The binder covers a helix and the proline-rich loop that follows it, along with a few neighbouring side chains, on an ArsR family transcriptional regulator from Actinomycetes. It is an 88-residue minibinder that meets this surface with its first and third helices.

Target sequence: MTPRRRSVLEVLRAAGAPLGVNEVAERVGVHANTARFHLDSLVARGAVERTPEASSGRGRPRAVYAPRRGMDRGGRREYRLLARMLLSRLASTGADAEAEAVEAGRAWGRHLVDPAPPFHTVTGREAVDRLVGLLADLGFDPVDPVNPVDPVNDVPDDVPDVIRLRHCPFLELAEEYRKIVCPLHLGLMKGALAELDAPVAADRLEPFAEPDVCHAHFVHARAA

Starting binder sequence: GRAWRRWRKLLAAARAFQALFKVARDHPDDGDALEAAAVELIERARALGEATPSDIHFLKFGLDLGRAFGVSDEALRQLEAVIRAFES

Modelled complex:
Amino acid sequence: MTPRRRSVLEVLRAAGAPLGVNEVAERVGVHANTARFHLDSLVARGAVERTPEASSGRGRPRAVYAPRRGMDRGGRREYRLLARMLLSRLASTGADAEAEAVEAGRAWGRHLVDPAPPFHTVTGREAVDRLVGLLADLGFDPVDPVNPVDPVNDVPDDVPDVIRLRHCPFLELAEEYRKIVCPLHLGLMKGALAELDAPVAADRLEPFAEPDVCHAHFVHARAA
Amino acid sequence: GRAWRRWRKLLAAARAFQALFKVARDHPDDGDALEAAAVELIERARALGEATPSDIHFLKFGLDLGRAFGVSDEALRQLEAVIRAFES
């Protein structure tokens, strides 16, 4: 990333609201064409989102730009406190806490994915692609070692045994309440795959299998 | 046919819930965006016509999410009413 692009991204992050090309140019101190060039590059790289500004339909909507947000700094402090209060209560229930966390995760995972259309059997590959997308949206930075860019080796039902999760958006809570947060995460994956009626299931989550990386393990679930 | 119409209604409701979740995640202080997403979820929930236990579960998650992030009491009451209607 060039120094100029870094300045554009920093201006967008500092603004707290979407900006147009001219607003970015003014704040960075460059010509509008230069700002547009850098904004287009940042959009192409996935660091910035471009959206049309809402209008009454009477004029040409202008494009506005905002940084692509993750979960690591965007939330209100109050919901972190709420999460701690709930986690401490659940931890006090002893042996049932892990099972309750898995079930809570299942419920949320079921509803964070689009339902499969009627008469369509989701393949294992399709289900994993959707799960990877969900995990990426949640901030886990998943790495799927099976990347079907080679047509000769592209098998539609080729499902990885393991995906690597290079980031944990719950890191501090997972470190403090591992016996609840990791099962909650496992439940999330189980629920998403079950909602899709996938021929694969999340078997287990191996926390910190590598330094700062967790492994999610999958098995083929025979539907019957 | 009837299965495709049902699926479209379920899809719309799921996406309304996902939109509320994303607003809460990315813009938790944007009360107007939260309220608009909650109203959309209410409209899609009403359009379902009937609800499985799983459908009721996700509406309750939407209710809990709306409550946690400060959706208006009026919108929360409307969503509660939809849930009660499905529970009979």
């Amino acid at each position: 990333m060039t120094p100029r692009r870094r300045s554009v991204l920093e201006v967008l992050r500092a603004a707290g609201a979407p900006l147009g090309v001219n607003e970015v140019a003014e704040r960075v101190g460059v010509h509008a064409n230069t700002a547009r060039f850098h904004l287009d590059s940042l959009v192409a790289r996935g660091a910035v989102e471009r959206t049309p500004e809402a209008s009454s339909g009477r004029g040409r909507p202008r494009a506005v730009y905002a940084p692509r947000r993750g979960m690591d700094r965007g939330g209100r402090r109050e919901y972190r406190l709420l999460a701690r209060m709930l986690l401490s209560r659940l931890a006090s229930t002893g042996a049932d806490a892990e099972a309750e966390a898995v079930e809570a995760g299942r419920a949320w995972g079921r509803h964070l994915v689009d339902p499969a259309p009627p008469f369509h059997t989701v393949t294992g590959r399709e289900a994993v692609d959707r799960l990877v997308g969900l995990l990426a949206d949640l901030g886990f930075d998943p790495v799927d070692p099976v990347n079907p860019v080679d047509p000769v080796n592209d098998v539609p039902d080729d499902v990885p045994d393991v995906i690597r999760l290079r980031h944990c958006p719950f890191l501090e809570l997972a470190e403090e309440y591992r016996k609840i947060v990791c099962p909650l995460h496992l439940g999330l994956m189980k629920g998403a795959l079950a909602e899709l009626d996938a021929p694969v299931a999340a078997d287990r989550l191996e926390p910190f299998a590598e330094p700062d990386v967790c492994h999610a393990h999958f098995v083929h679930a025979r539907a019957a | 046919g009837r299965a495709w119409r049902r699926w479209r209604k379920l899809l719309a409701a799921a996406r309304a819930f996902q939109a509320l979740f994303k607003v809460a995640r990315d813009h938790p202080d944007d009360g107007d965006a939260l309220e608009a997403a909650a109203v959309e979820l209410i409209e899609r929930a009403r359009a379902l016509g009937e609800a499985t236990p799983s459908d009721i579960h996700f509406l309750k998650f939407g209710l809990d999410l709306g409550r946690a992030f400060g959706v208006s009491d009026e919108a929360l009451r409307q969503l509660e009413a939809v849930i009660r209607a499905f529970e009979s």

All structures and binding outcomes here are computed predictions, not measurements. Each mutant is made from the running best, initially the starting binder, and compared with it.

What does H57Q do in the binder's third helix?

Prediction: The modelled interaction gets stronger. Histidine only grazes target H111, whereas glutamine rests against it and forms a hydrogen bond, probably because its amide is better placed. Binder L10 and A14 also meet target P115, and binder Q18 trades a hydrogen bond to target D114 for one to the backbone of target H111. H57Q is carried forward.

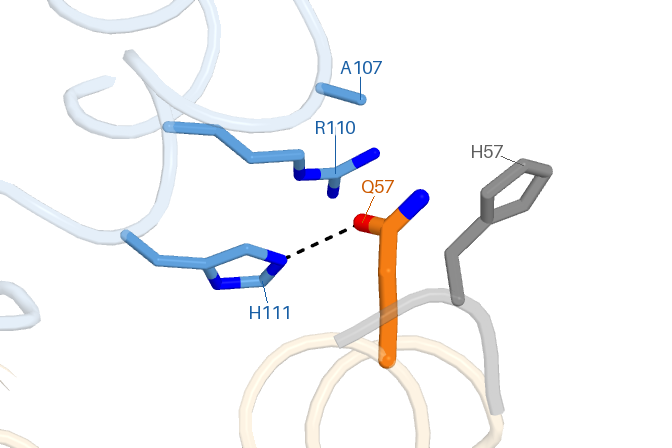
H57Q beside target A107, R110 and H111, with the old side chain gray, the new one orange and target residues blue. Dashes in these pictures mark polar contacts in a single prediction; the text follows the consensus of the predictions, so the two can differ.

How does F21R + A68I fare?

Prediction: This mutant is expected to be a weaker binder. In the first helix, arginine gains a salt bridge to target D137 but gives up phenylalanine's contacts with target W108 and L138. The third-helix isoleucine only brushes target Y79. Lost hydrophobic packing is a plausible cause, though the two mutations are not separated.

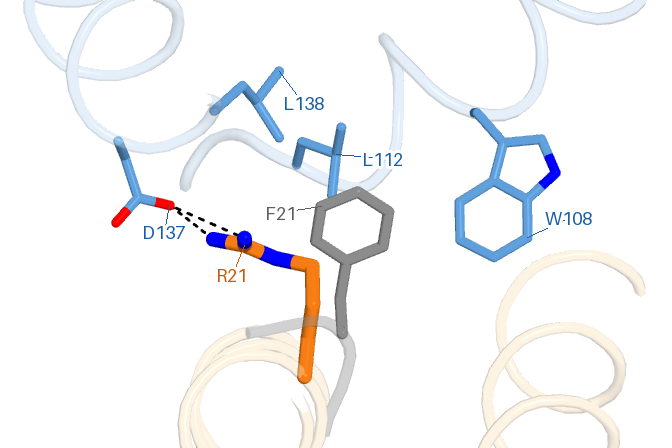
F21R among target W108, L112, D137 and L138.

What happens with F58M in the third helix?

Prediction: The effect is strongly negative in the model. Binder F58 lies against target H111, but with methionine the binder cannot be placed reliably, so there are no new contacts to explain the loss.

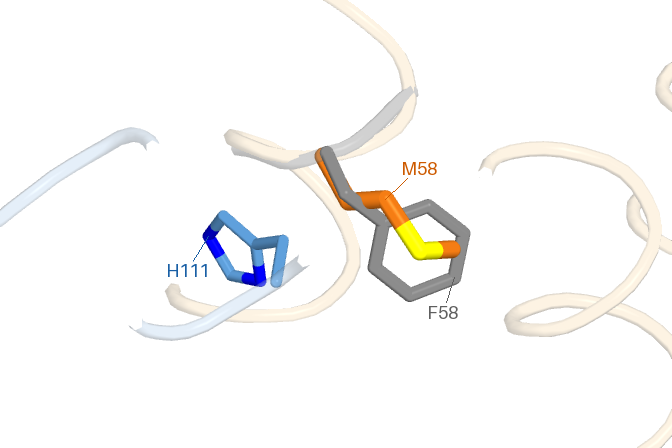
F58M near target H111, with the mutant laid onto the earlier design's pose.

What comes of L11M + F17Y in the first helix?

Prediction: The pair is expected to hurt badly. Beforehand, binder L11 touches target D114 and P115, and binder F17 sits against target W108 and H111. The mutant has no dependable binding arrangement. Tyrosine's hydroxyl may be hard to accommodate, but either mutation could be responsible.

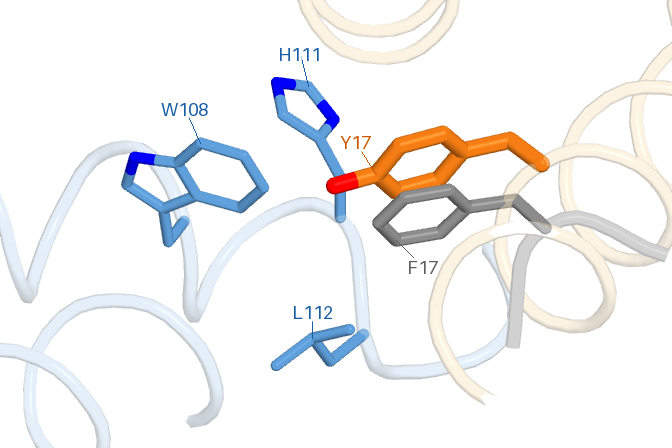
F17Y with target W108, H111 and L112.

And Q18E + F21V, on the same helix?

Prediction: This mutant comes out far behind, and its position on the target is uncertain. Binder Q18 had hydrogen-bonded to the backbone of target H111 and V113, and glutamate lacks its donor group. Valine is much smaller than the ring that covered target W108, L112 and L138. Both changes could contribute.

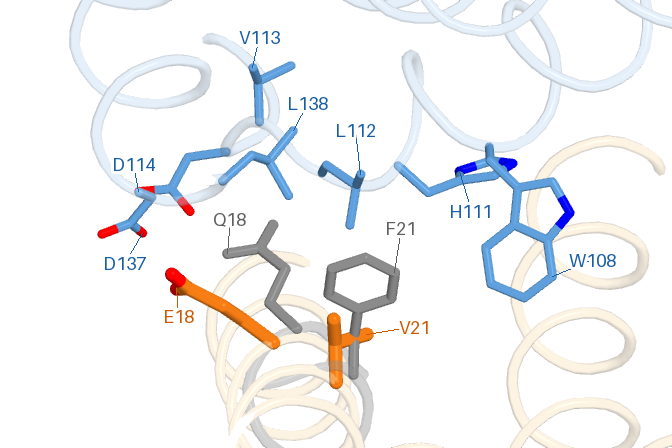
Q18E + F21V laid onto the earlier design's pose, near target W108, H111, L112, V113 and L138.

What does R25M change further along the first helix?

Prediction: It is expected to help. Arginine's hydrogen bond to the backbone of target D137 gives way to methionine packing against target L138. A flexible nonpolar chain seems to suit this spot, extending the hydrophobic patch under binder F21. R25M joins the running best.

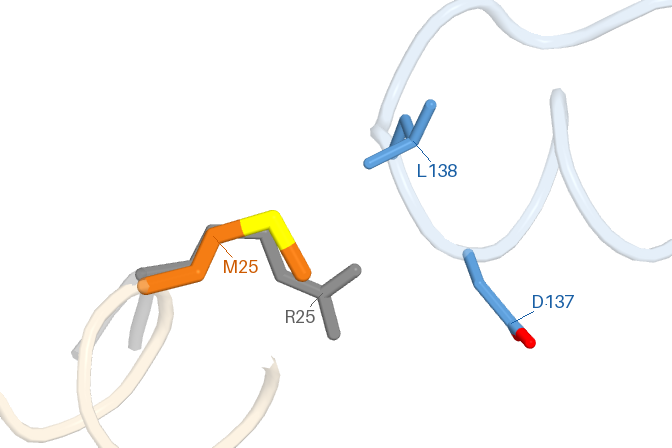
R25M beside target D137 and L138.

How does the binder respond to F17N?

Prediction: The modelled interaction gets much weaker. The small, polar asparagine makes no lasting contact where the ring met target W108 and H111. Binder Q57 also loses target H111, and binder F61 loses target A107, suggesting that F17 helps seat the third helix.

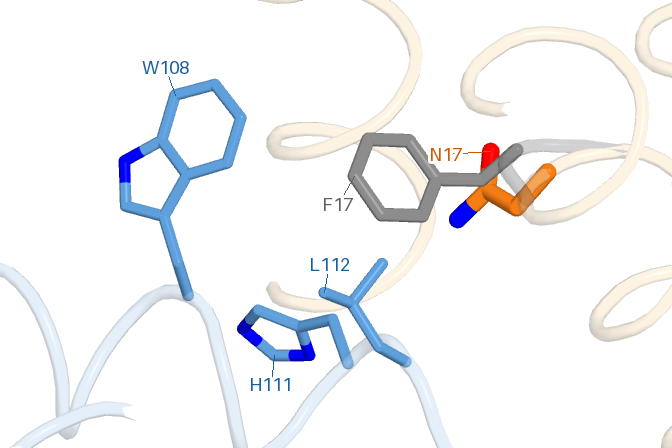
F17N with target W108, H111 and L112.

What is the effect of adding a charge with Q57E?

Prediction: Expected binding is about the same. Glutamate keeps the hydrogen bond and packing with target H111 and adds a salt bridge to target R110. The cost of drawing charges out of water may offset that gain. Q57 stays.

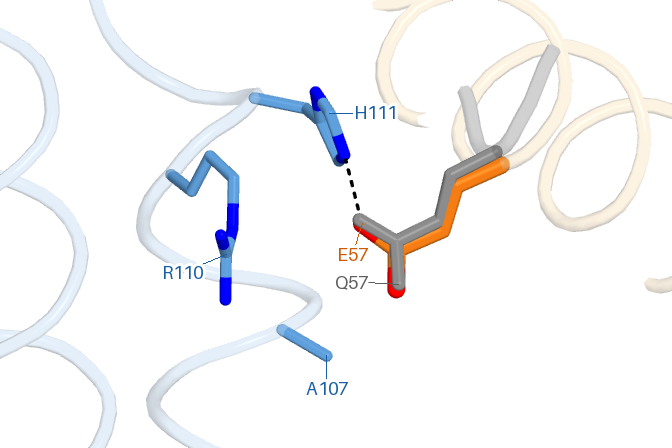
Q57E beside target A107, R110 and H111.

Where does A14K + S54K stand?

Prediction: The mutant comes out ahead. Alanine in the first helix only skimmed target P115, as serine in the third did target R110 and H111. Binder K14 now hydrogen-bonds to the backbone of target R110 and V113 and lies against target H111 and P115, while binder K54 rests on target R110 and H111. Both form salt bridges with target E195. Reach and charge probably matter, though neither lysine can be credited alone. Both are carried forward.

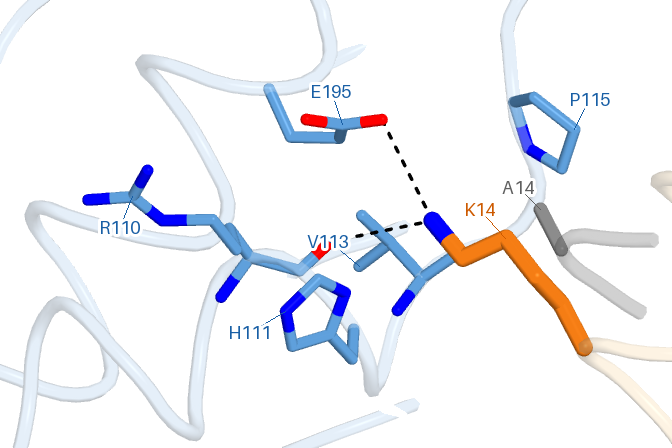
A14K among target R110, H111, V113, P115 and E195.

What follows from F58Q + F69L in the third helix?

Prediction: Modelled binding is essentially unchanged. Glutamine lies against target H111 as phenylalanine did, while leucine keeps only a faint version of the ring's contact with target Y79. Position 58 apparently need not be aromatic in this setting, despite the methionine result. Neither mutation is kept.

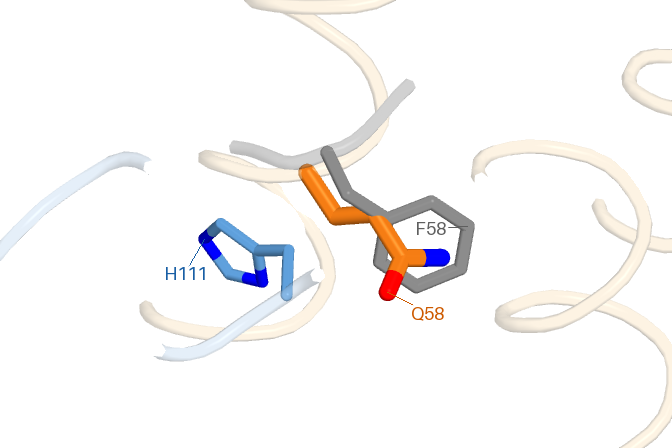
F58Q next to target H111.

How does K14G + F21L compare?

Prediction: It is expected to be a far weaker binder. Glycine loses all of lysine's contacts, including the salt bridge to target E195, and may loosen the helix. Leucine only grazes target L112, where phenylalanine also reached target W108 and L138. A new contact between binder P28 and target Y79 does not appear to compensate, and the loss cannot be assigned to one mutation.

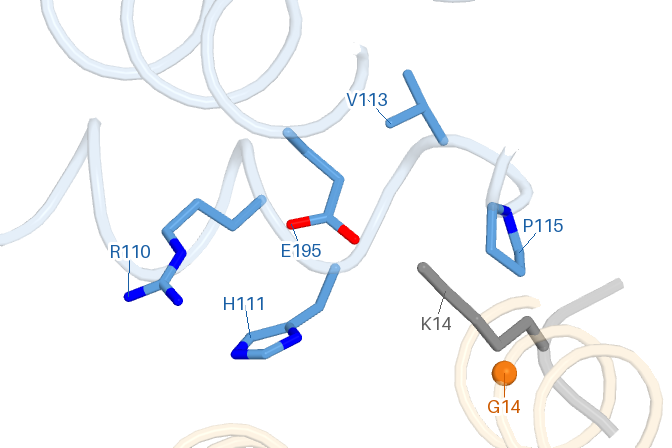
K14G with target R110, H111, V113, P115 and E195.

What does F69V do?

Prediction: The predicted effect is negative. Valine loses the ring's contact with target Y79, and some contacts of binder K14 and K54 shift or disappear. Since leucine was tolerated alongside F58Q, valine may be too short or less suited to the helix.

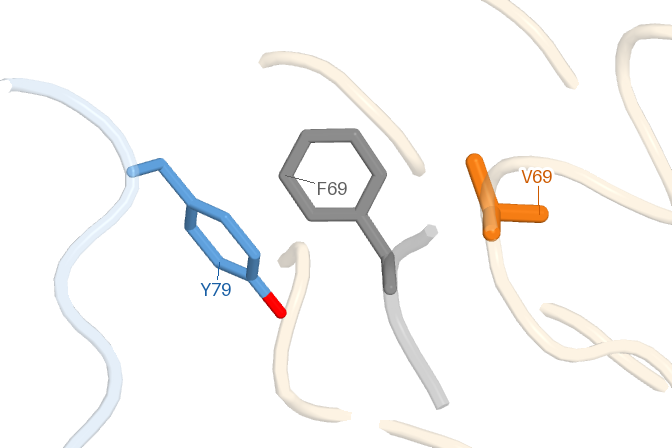
F69V beside target Y79.

How does Q57E behave with the two lysines in place?

Prediction: It comes out level with the running best. Glutamate again preserves the contacts with target H111 and pairs with target R110, so an extra salt bridge need not improve predicted binding. Q57 is retained.

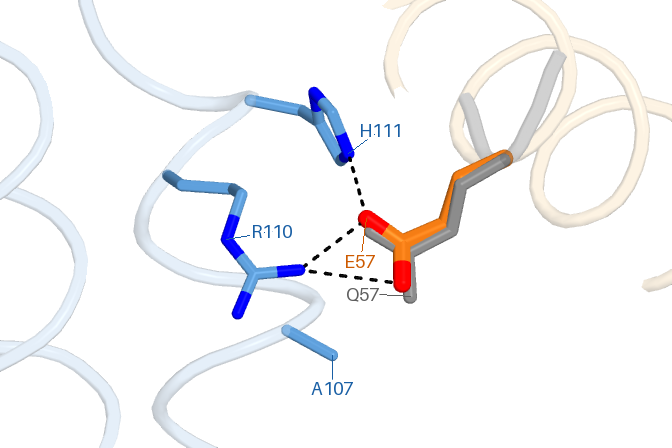
Q57E near target A107, R110 and H111.

What about F61I in the third helix?

Prediction: The mutation is expected to hurt. Phenylalanine spans target A107, W108 and H111, while isoleucine reaches only W108, which binder F17 no longer touches. A broad ring seems to cover this face of the target helix better than a branched chain.

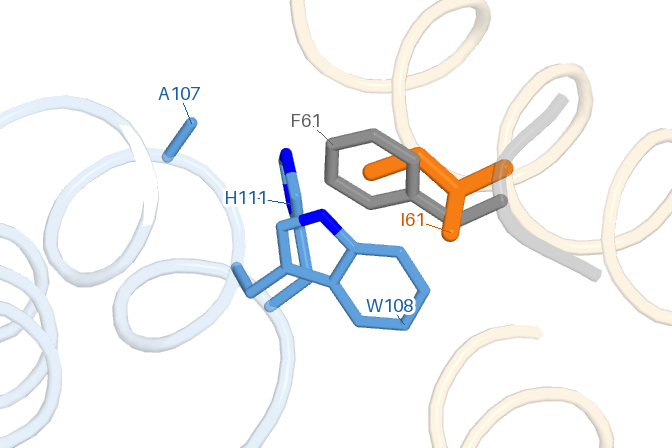
F61I with target A107, W108 and H111.

What does F21N do on its own?

Prediction: The modelled interaction gets weaker. Asparagine just brushes target W108 and L112 and loses target L138. This single mutation supports the inference that the patch prefers a large hydrophobic side chain, in line with the paired mutants carrying arginine, valine or leucine here.

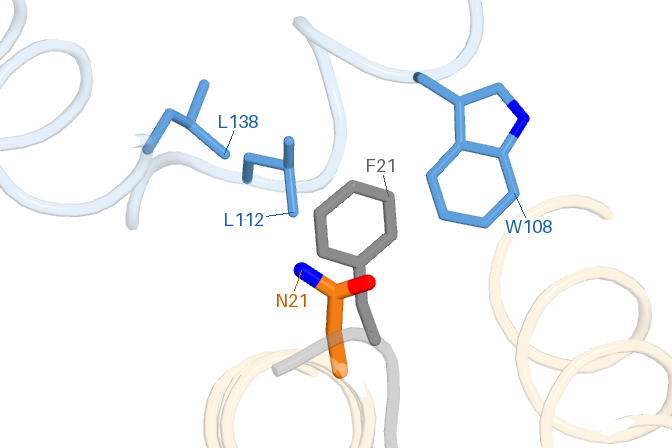
F21N among target W108, L112 and L138.

What results from W7L + F58L?

Prediction: The mutant falls far behind. In the first helix, tryptophan lay along target P115 to P118 and hydrogen-bonded to the backbone of target P115 and A116. Its replacement has no side-chain donor and touches only target P118 and F119, while the contacts of binder A3 and W4 are lost or rearranged. Binder L58 still meets target H111. The altered loop contacts are a likely cause, but F58L may share the responsibility.

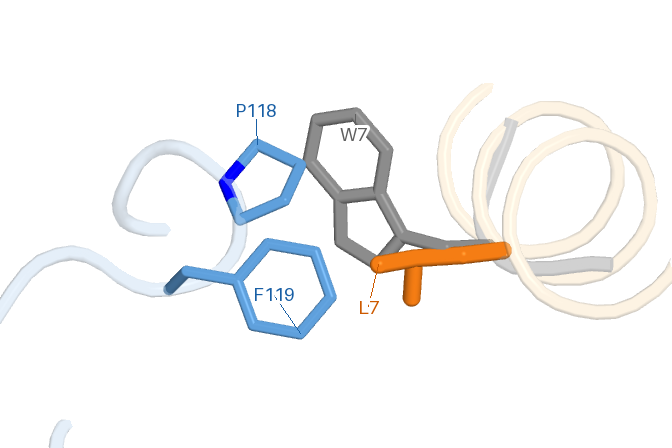
W7L near target P118 and F119, with the old binder laid onto the new pose.

The best design overall carries A14K + R25M + S54K + H57Q. It is expected to be a much stronger binder than the start, and its interface is modelled with confidence.

Final binder sequence: GRAWRRWRKLLAAKRAFQALFKVAMDHPDDGDALEAAAVELIERARALGEATPKDIQFLKFGLDLGRAFGVSDEALRQLEAVIRAFES

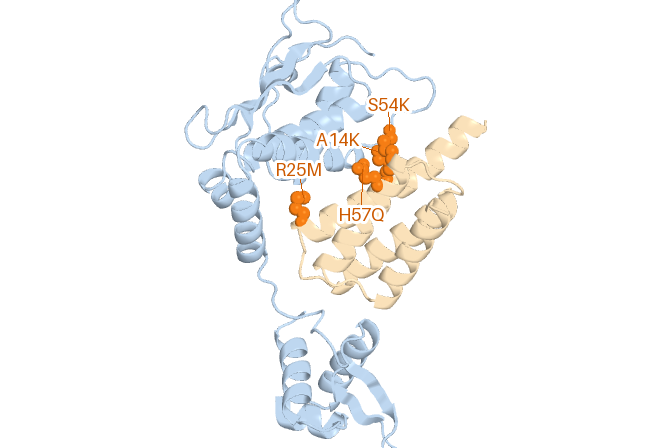
The whole final complex, with the target pale blue, the binder pale orange and the side chains that differ from the start as orange spheres.

For this target, the predictions favor hydrophobic rings around target W108, H111 and L112, supplied by binder F17, F21 and F61, with nonpolar M25 extending the cover over target L138. Along the target's proline-rich loop, they favor a binder that combines packing with backbone hydrogen bonds, as W7 and Q18 do, although each was changed only in a pair. They also favor glutamine or glutamate at binder position 57 to hydrogen-bond with target H111, and the lysine pair at 14 and 54 to reach target E195.

Binder position 69 seems to need enough length to reach target Y79. Position 58 follows no simple rule, with phenylalanine a safe choice, glutamine tolerated in a pair and methionine strongly disfavored. The main things to avoid, according to the predictions, are smaller or polar replacements for binder F17 and F21, and the branched substitutions F61I and F69V.